Nanobody substitutions against a Paenibacillus BIG2 domain-containing protein

The target was a BIG2 domain-containing protein from Paenibacillus, or possibly one domain of it: MRNHGKKKITVGVEDTRTLRIPLKPGLSVLKCISGNAEVLECTHDRTTVSITGLRPGVTTVCVIIGANGRPAMQLVYAVRVVEQDEE

The starting nanobody, numbered sequentially like the target, was: QVQLQESGGGLVQAGGSLRLSCAGSGRTSGIGSVAWFRQAPGKEREFVSSIFLQVGYTVYRDSVKGRFTIARDNAANAVYLQMNSLKPEDTAVYYCAAAEEGGEYGYWGQGTQVTVSS

Backbone model:
Amino acid sequence: MRNHGKKKITVGVEDTRTLRIPLKPGLSVLKCISGNAEVLECTHDRTTVSITGLRPGVTTVCVIIGANGRPAMQLVYAVRVVEQDEE
Amino acid sequence: QVQLQESGGGLVQAGGSLRLSCAGSGRTSGIGSVAWFRQAPGKEREFVSSIFLQVGYTVYRDSVKGRFTIARDNAANAVYLQMNSLKPEDTAVYYCAAAEEGGEYGYWGQGTQVTVSS
């Protein structure tokens, strides 16, 4: 059985991880949306999404892809934010 | 396999309102986005509005912004399009379409006619 959409990422609190988004020609990232802004935040440019951990927890980042402001598809990443050792 | 059924179309005077509904059945749990498209006679089908269901993010074509609202019906497996301040230029067959996560819009309803008279 195939299981699609399982993109899992771990990010430390106060760390940022940048993802290159797989894009068909002519498409770009239009928006990224954090599923819980208390746990993580995200920013994007045309081809990447950057995820910054804020508080330990599990949530998603939804990446909306399209052209000329018209959405064509979305990708969902499951993100776990983990506490880092203070040492 | 997902089936979509539009309802709520009809004839209305300019300045009036209509609410379209897109009801989904079948294996809808994998659907990530619902969109409305429309096609007037002799014209290409055009995007109207979309909603990304997991996050509630919405998109509108410029010509309907401020007049149309897309939203999920919390009580039903449905999405609606509230159309206010209708103009004759909004006359078209309206289609709902759905996309699975990672996919393009591949599920389509049969359409509902909206006619706006002046």

Every structure and binding effect described here was computed, and none was measured.

1. The first design, Val55Ile+Tyr57Lys+Gly102Arg+Gly103Asn, was predicted to be very harmful compared with the starting nanobody, our initial baseline. Originally, the binder's Val55 and Tyr57 in CDR2 lay against target Ile33 and its neighbours, while Gly102 in CDR3 made a backbone hydrogen bond with target Gln74. The variant could not be placed reliably, and no single substitution could be blamed.

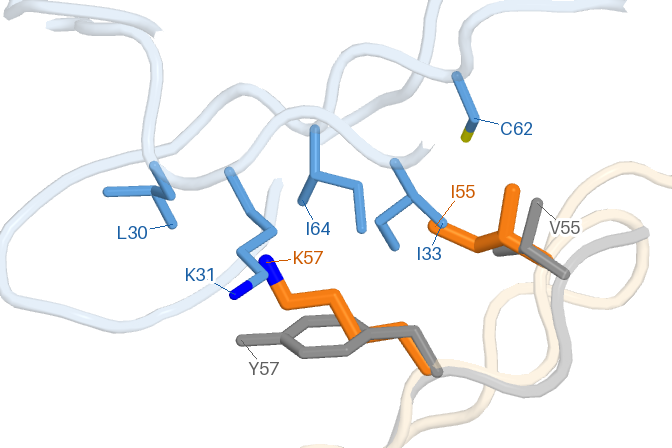
Tyr57Lys and Val55Ile are overlaid on the earlier pose, with old side chains gray, new ones orange, and target residues, including Lys31, Ile33 and Cys62, blue. Each close-up shows one of several predicted models, with close polar atoms joined by dashes; the text counts only contacts that most of the models share.

2. Tyr57Phe+Gly102Lys was also predicted to be severely damaging. It removed the hydroxyl from a ring resting on target Lys31, Ile33 and Ile64, and put a long, positive side chain where glycine had bonded to target Gln74. No dependable complex emerged to show which mattered.

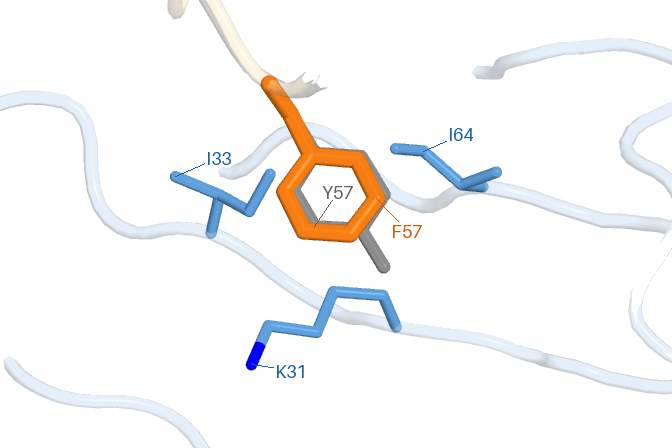
Tyr57Phe is overlaid on the earlier pose beside target Lys31, Ile33 and Ile64.

3. For Ser50Met+Glu101Leu, the prediction was again very harmful. Ser50 in CDR2 had only grazed target Pro71, while Glu101 in CDR3 had leaned on target Val76 and hydrogen-bonded to its backbone. Leucine's side chain could not make that bond, and methionine may have needed too much room, but the binding geometry was uncertain.

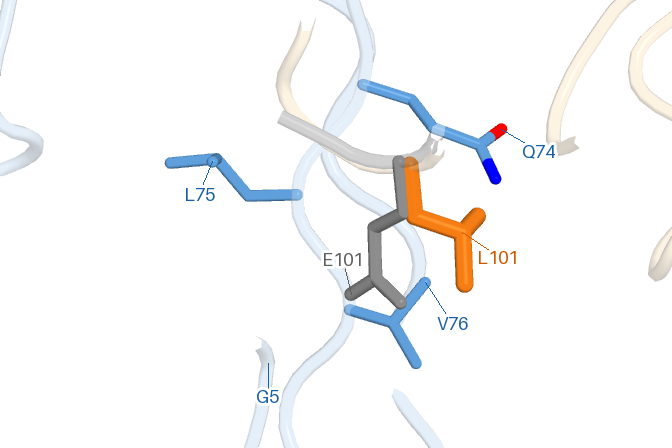
Glu101Leu is overlaid on the earlier pose near target Gln74, Leu75 and Val76.

4. Gly103Leu alone was predicted to be helpful, and it entered the baseline. Both glycine and leucine at this CDR3 position merely brushed target Ala72 and Met73, so the contacts did not explain the gain.

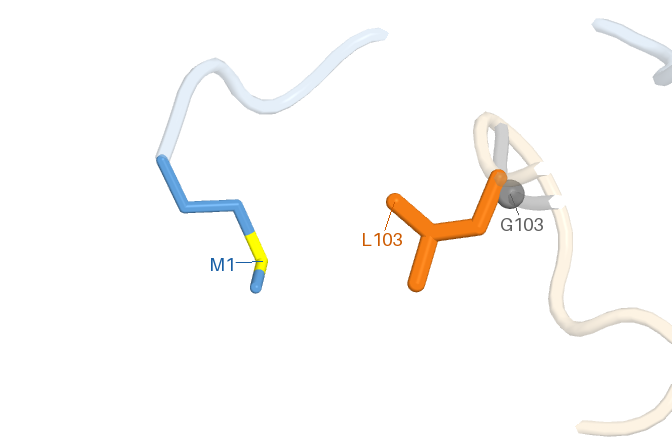
Gly103Leu is shown with target Met1.

5. Ser33Ala+Gly102Asn was predicted to be strongly damaging. The binder's position 33, in CDR1, had no lasting target contact before or after. Asn102 kept the backbone bond to target Gln74 and added packing against Leu75, but the binder's Glu101 lost its hydrogen bond to target Val76, which may have contributed.

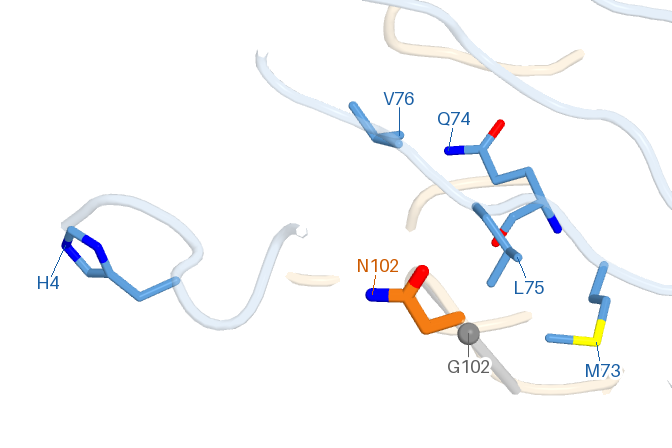
Gly102Asn appears with target His4, Gln74, Leu75 and Val76.

6. Gly56Asn+Gly102Asn was predicted to be advantageous, and both substitutions were carried forward. Position 56 in CDR2 made no steady contact with either residue. Glu101 again lost its bond to the target's Val76 backbone, but this time Asn102 bonded there, besides engaging target Gln74 and Leu75. The contrast with the previous design suggested that binder position 33 or 56 mattered indirectly.

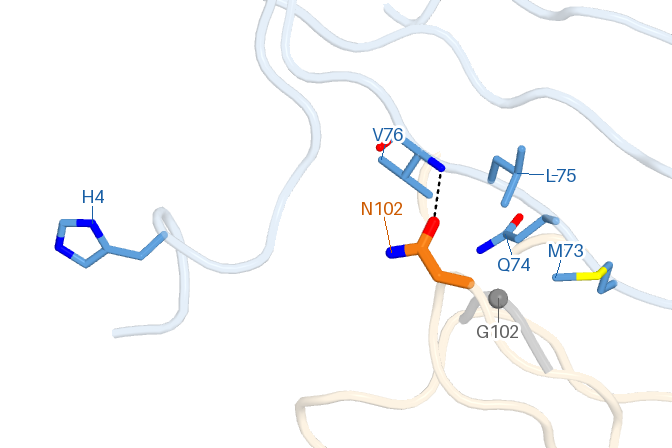
Gly102Asn is drawn beside target Met73, Gln74, Leu75 and Val76.

7. Next came Val55Thr+Tyr105Phe, predicted to be very harmful. Val55 had touched target Ile33 and Cys62, and Tyr105 in CDR3 had rested on target Ala72. One site gained a hydroxyl and the other lost one, with little change in shape, yet the nanobody no longer had a trustworthy placement.

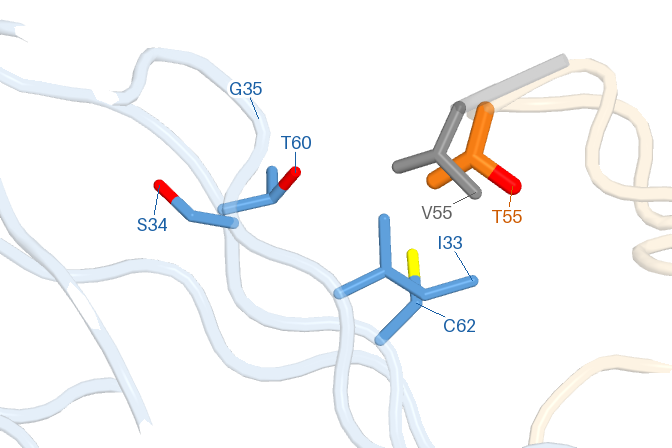
Val55Thr is shown among target Ile33, Thr60 and Cys62.

8. Phe52Asn+Tyr57Val+Asn102Val+Leu103Tyr was predicted to be highly damaging. In the baseline, Phe52 in CDR2 covered target Ile64, Pro71 and Gln74, with Tyr57 also on Ile64. The design removed both rings and the amide at 102, and enlarged the peripheral residue 103. Lost aromatic packing was a plausible cause, though no reliable structure confirmed it.

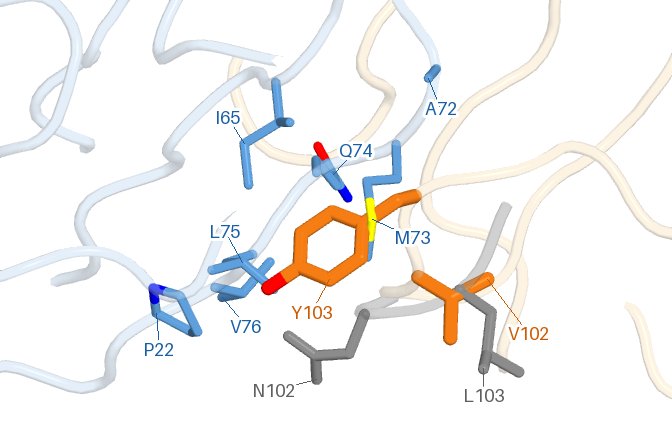
Leu103Tyr and Asn102Val are overlaid on the earlier pose along target Ala72 to Val76.

9. Gln54Leu+Val55Thr+Glu101Ile+Asn102Asp was predicted to be helpful and became the baseline. Where Gln54 in CDR2 had hardly reached the target, leucine settled against its Cys62 and Val76. Ile101 stayed on target Val76, and Thr55 kept valine's contacts. Asp102 gave up the hydrogen bond to target Val76 but formed a salt bridge with Lys7, retaining the Gln74 bond and Leu75 packing. Nonpolar cover around Val76 and the new charge pair were both plausible contributors, and could not be separated.

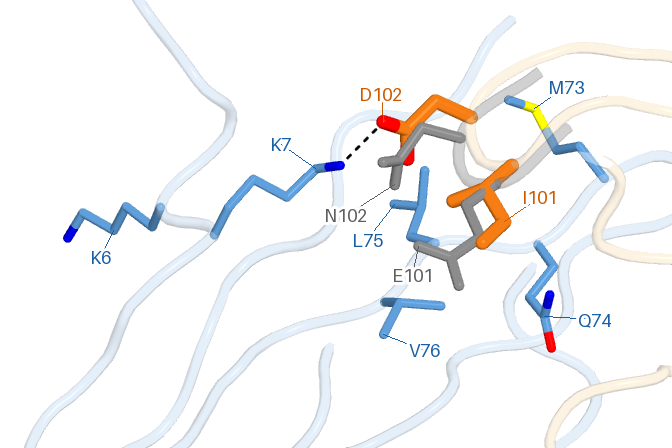
Asn102Asp and Glu101Ile appear with target Lys7, Gln74, Leu75 and Val76.

10. Against this baseline, Phe52Tyr+Leu54Val was predicted to be very harmful. Tyr52 kept target Ile64 and Gln74 but lost Pro71, as did the binder's Val59. The shorter Val54 still reached target Cys62 but no longer Val76. Two conservative substitutions had apparently thinned the hydrophobic packing.

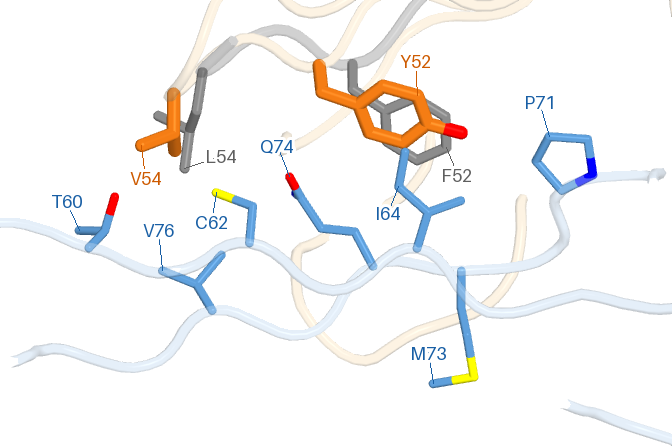
Phe52Tyr and Leu54Val are shown with target Cys62, Ile64, Pro71 and Val76.

11. Ser50Asn+Phe52Asp+Tyr57Arg+Asp102Glu was predicted to be severely damaging. Charged side chains replaced the rings on target Ile64, position 50 grew beside target Pro71, and the acid paired with target Lys7 lengthened. No credible arrangement was found, perhaps because burying charges against nonpolar surface is costly.

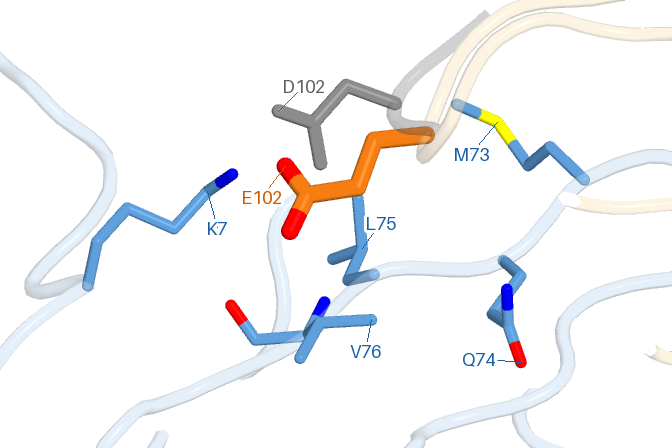
Asp102Glu is overlaid on the earlier pose near target Lys7, Gln74 and Leu75.

12. The combination Thr55Phe+Asp102Glu+Leu103Met+Tyr105Gln was predicted to be very harmful too. Glu102 and Met103 preserved their predecessors' contacts, Phe55 added target Gly35, and Ile101 reached target Gln74. However, Gln105 only skimmed target Ala72, Leu54 came off target Cys62, and the binder's Glu104 left target Met73. These losses may have outweighed the additions.

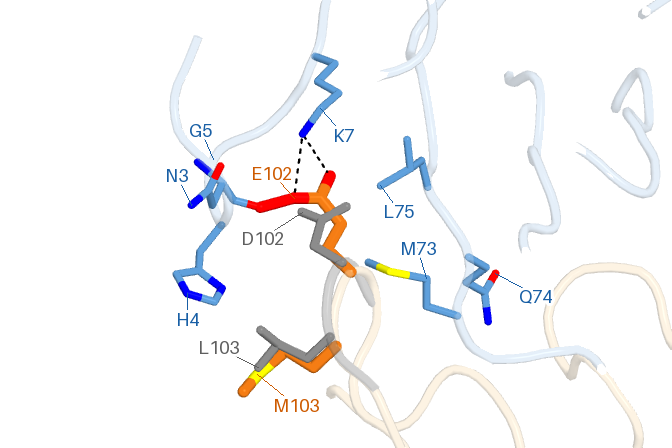
Asp102Glu and Leu103Met are drawn with target Lys7, Met73, Gln74 and Leu75.

13. Tyr57Phe+Ile101Val was predicted to be harmful. Phe57 still lay on target Lys31, Ile33 and Ile64, and Val101 on target Val76. Only a hydroxyl and a methyl group had gone, and the unchanged contacts left the decline unexplained.

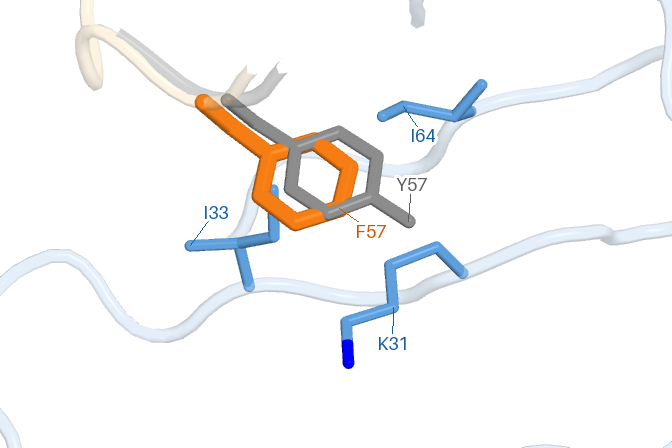
Tyr57Phe appears beside target Lys31, Ile33 and Ile64.

14. With Phe52Trp+Thr55Val+Tyr57Gln+Leu103Val, the predicted effect was damaging. The larger Trp52 added target Met73, and Tyr105 gained a backbone bond with target Ala72, while contacts at 55 and 103 changed little. Gln57, though, kept target Ile33 and lost Lys31 and Ile64, a likely source of the cost.

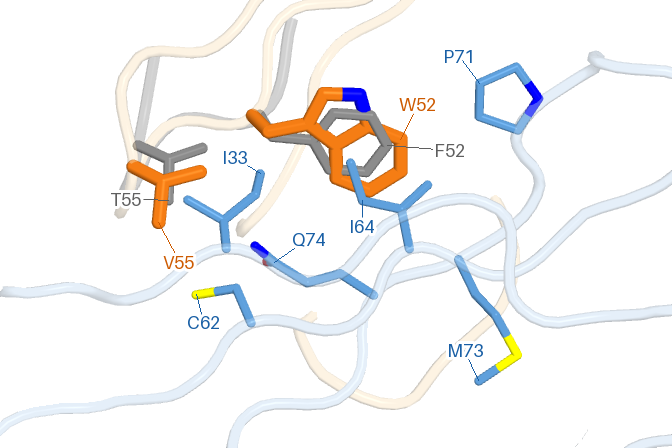
Phe52Trp and Thr55Val are shown with target Ile33, Cys62, Ile64, Pro71 and Met73.

15. On its own, Tyr57Gln was predicted to be very harmful. Glutamine hydrogen-bonded to target Lys31 and still touched Ile33, and the binder's Asp102 gained a bond to the target's Val76 backbone. The new bonds apparently could not replace a broad ring lying across target Ile64 and the side chain of Lys31.

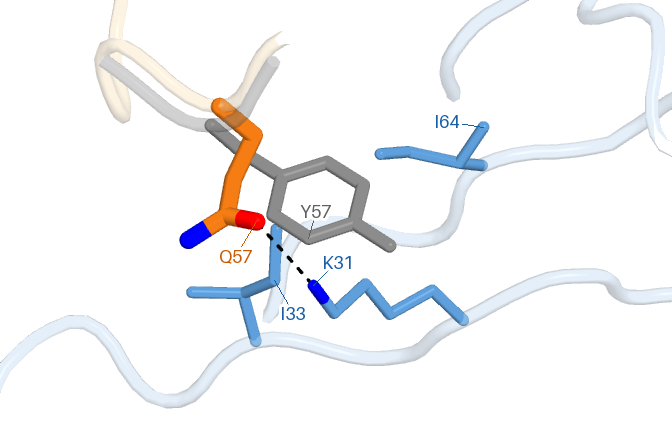
Tyr57Gln is drawn against target Lys31, Ile33 and Ile64.

16. Another single substitution, Tyr105Lys, was predicted to be strongly damaging. Tyrosine had packed against target Ala72, whereas the lysine variant had no convincing binding mode. Losing the ring may have been responsible, or bringing positive charge to a site already bearing lysines and an arginine.

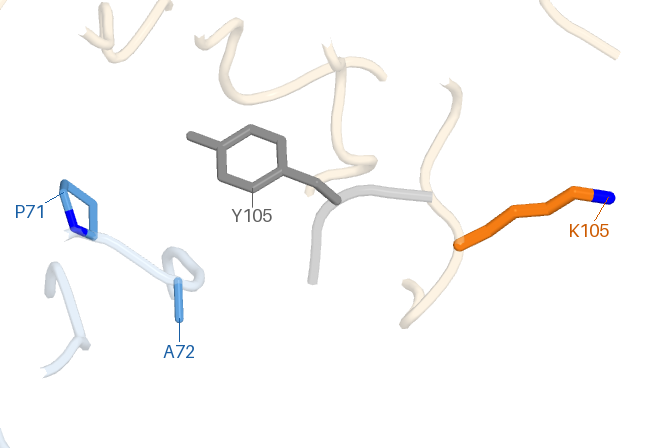
Tyr105Lys is overlaid on the earlier pose beside target Pro71 and Ala72.

17. Ser50Tyr+Phe52Leu+Tyr57Thr+Leu103Gly was predicted to be highly harmful. The nanobody shifted, with Tyr50 on target Ile64, Leu52 moving to target Ile33 and Cys62, and Thr57 retaining only Ile33. The binder's Ser33 and Gly103 gained hydrogen bonds to target Gln74, and Tyr105 to target Ala72. Meanwhile, binder Phe47, Leu54 and Thr55 lost target Arg70, Cys62 and Ile33, respectively. Again, extra hydrogen bonds seemed a poor trade for the established packing.

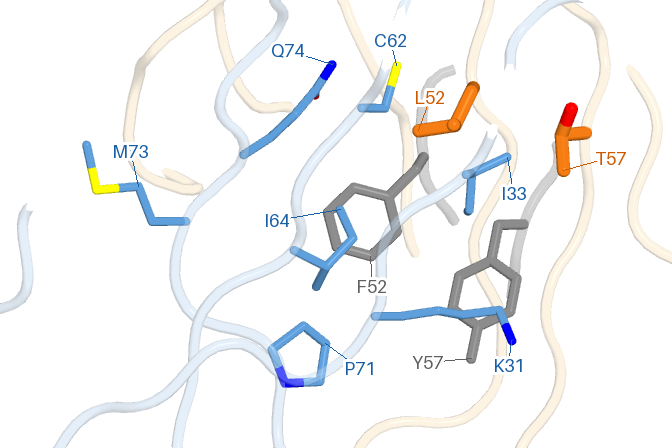
Phe52Leu and Tyr57Thr appear with target Lys31, Ile33, Cys62, Ile64 and Pro71.

18. Asp102Trp was predicted to be tolerated, about level with the baseline, which kept aspartate. Tryptophan gave up the salt bridge but spread over target His4, Lys7, Leu75 and Tyr77, preserving the backbone bond to Gln74. Broader packing seemed to make up for the charge pair.

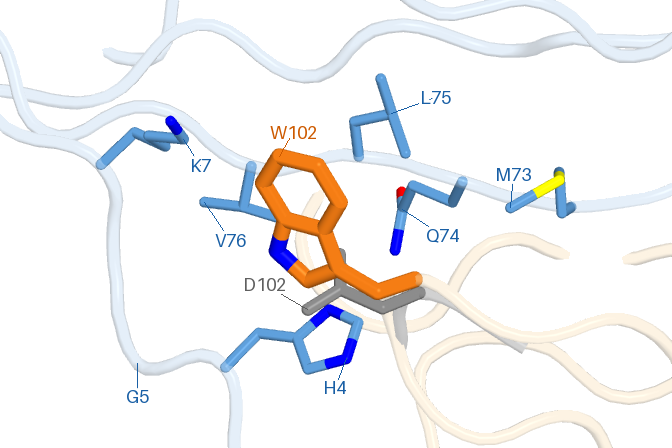
Asp102Trp is shown with target His4, Lys7, Gln74 and Leu75.

19. Ser33Ala+Thr55Val+Ile101Asp+Asp102Asn was predicted to be very damaging. Ala33 made no steady contact, Val55 matched threonine's packing, and Leu54 picked up target Thr60. Asp101 hydrogen-bonded to target Gln74 but put a charge against nonpolar Val76, while Asn102 exchanged its salt bridge for bonds to the target's Gly5 and Val76 backbone. Either CDR3 change could have contributed, as could an indirect effect of Ser33Ala.

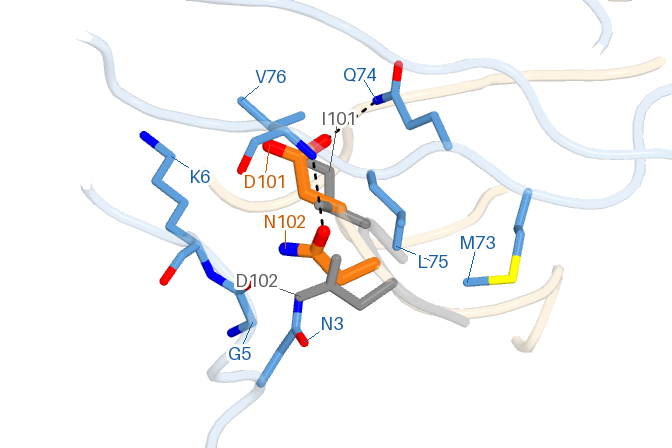
Asp102Asn and Ile101Asp are drawn with target Gly5, Gln74, Leu75 and Val76.

The best overall was design 9, predicted to be far better than the start. It carried Gln54Leu+Val55Thr+Gly56Asn+Glu101Ile+Gly102Asp+Gly103Leu, and its sequence was: QVQLQESGGGLVQAGGSLRLSCAGSGRTSGIGSVAWFRQAPGKEREFVSSIFLLTNYTVYRDSVKGRFTIARDNAANAVYLQMNSLKPEDTAVYYCAAAEIDLEYGYWGQGTQVTVSS

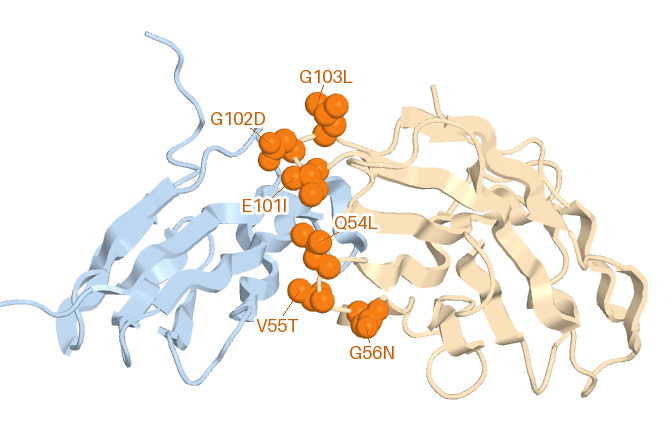
The whole final complex is shown with the target pale blue, the binder pale orange, and side chains that differ from the start as orange spheres.

In this confidently modelled interface, the predictions favored aromatic and nonpolar cover for the target's strands. The binder's Phe52 lay on target Ile64, Pro71 and Gln74, with binder Phe47 and Val59 also on Pro71. Tyr57 covered target Lys31, Ile33 and Ile64, and Tyr105 met target Ala72; single substitutions supported keeping both tyrosines. Leu54 and Ile101 around target Val76, and a compact Thr55 on target Ile33 and Cys62, were favored only as part of a group.

At binder position 102, the predictions favored a backbone bond to target Gln74 together with a side chain engaging Lys7, through either aspartate's charge or tryptophan's broad surface. The binder's Glu104 paired with target Lys24 but was never varied, and its Leu103 helped for reasons the contacts did not reveal. The predictions argued against designs that replaced the rings at 52, 57 or 105 with smaller, polar or charged side chains, even when new hydrogen bonds appeared in return.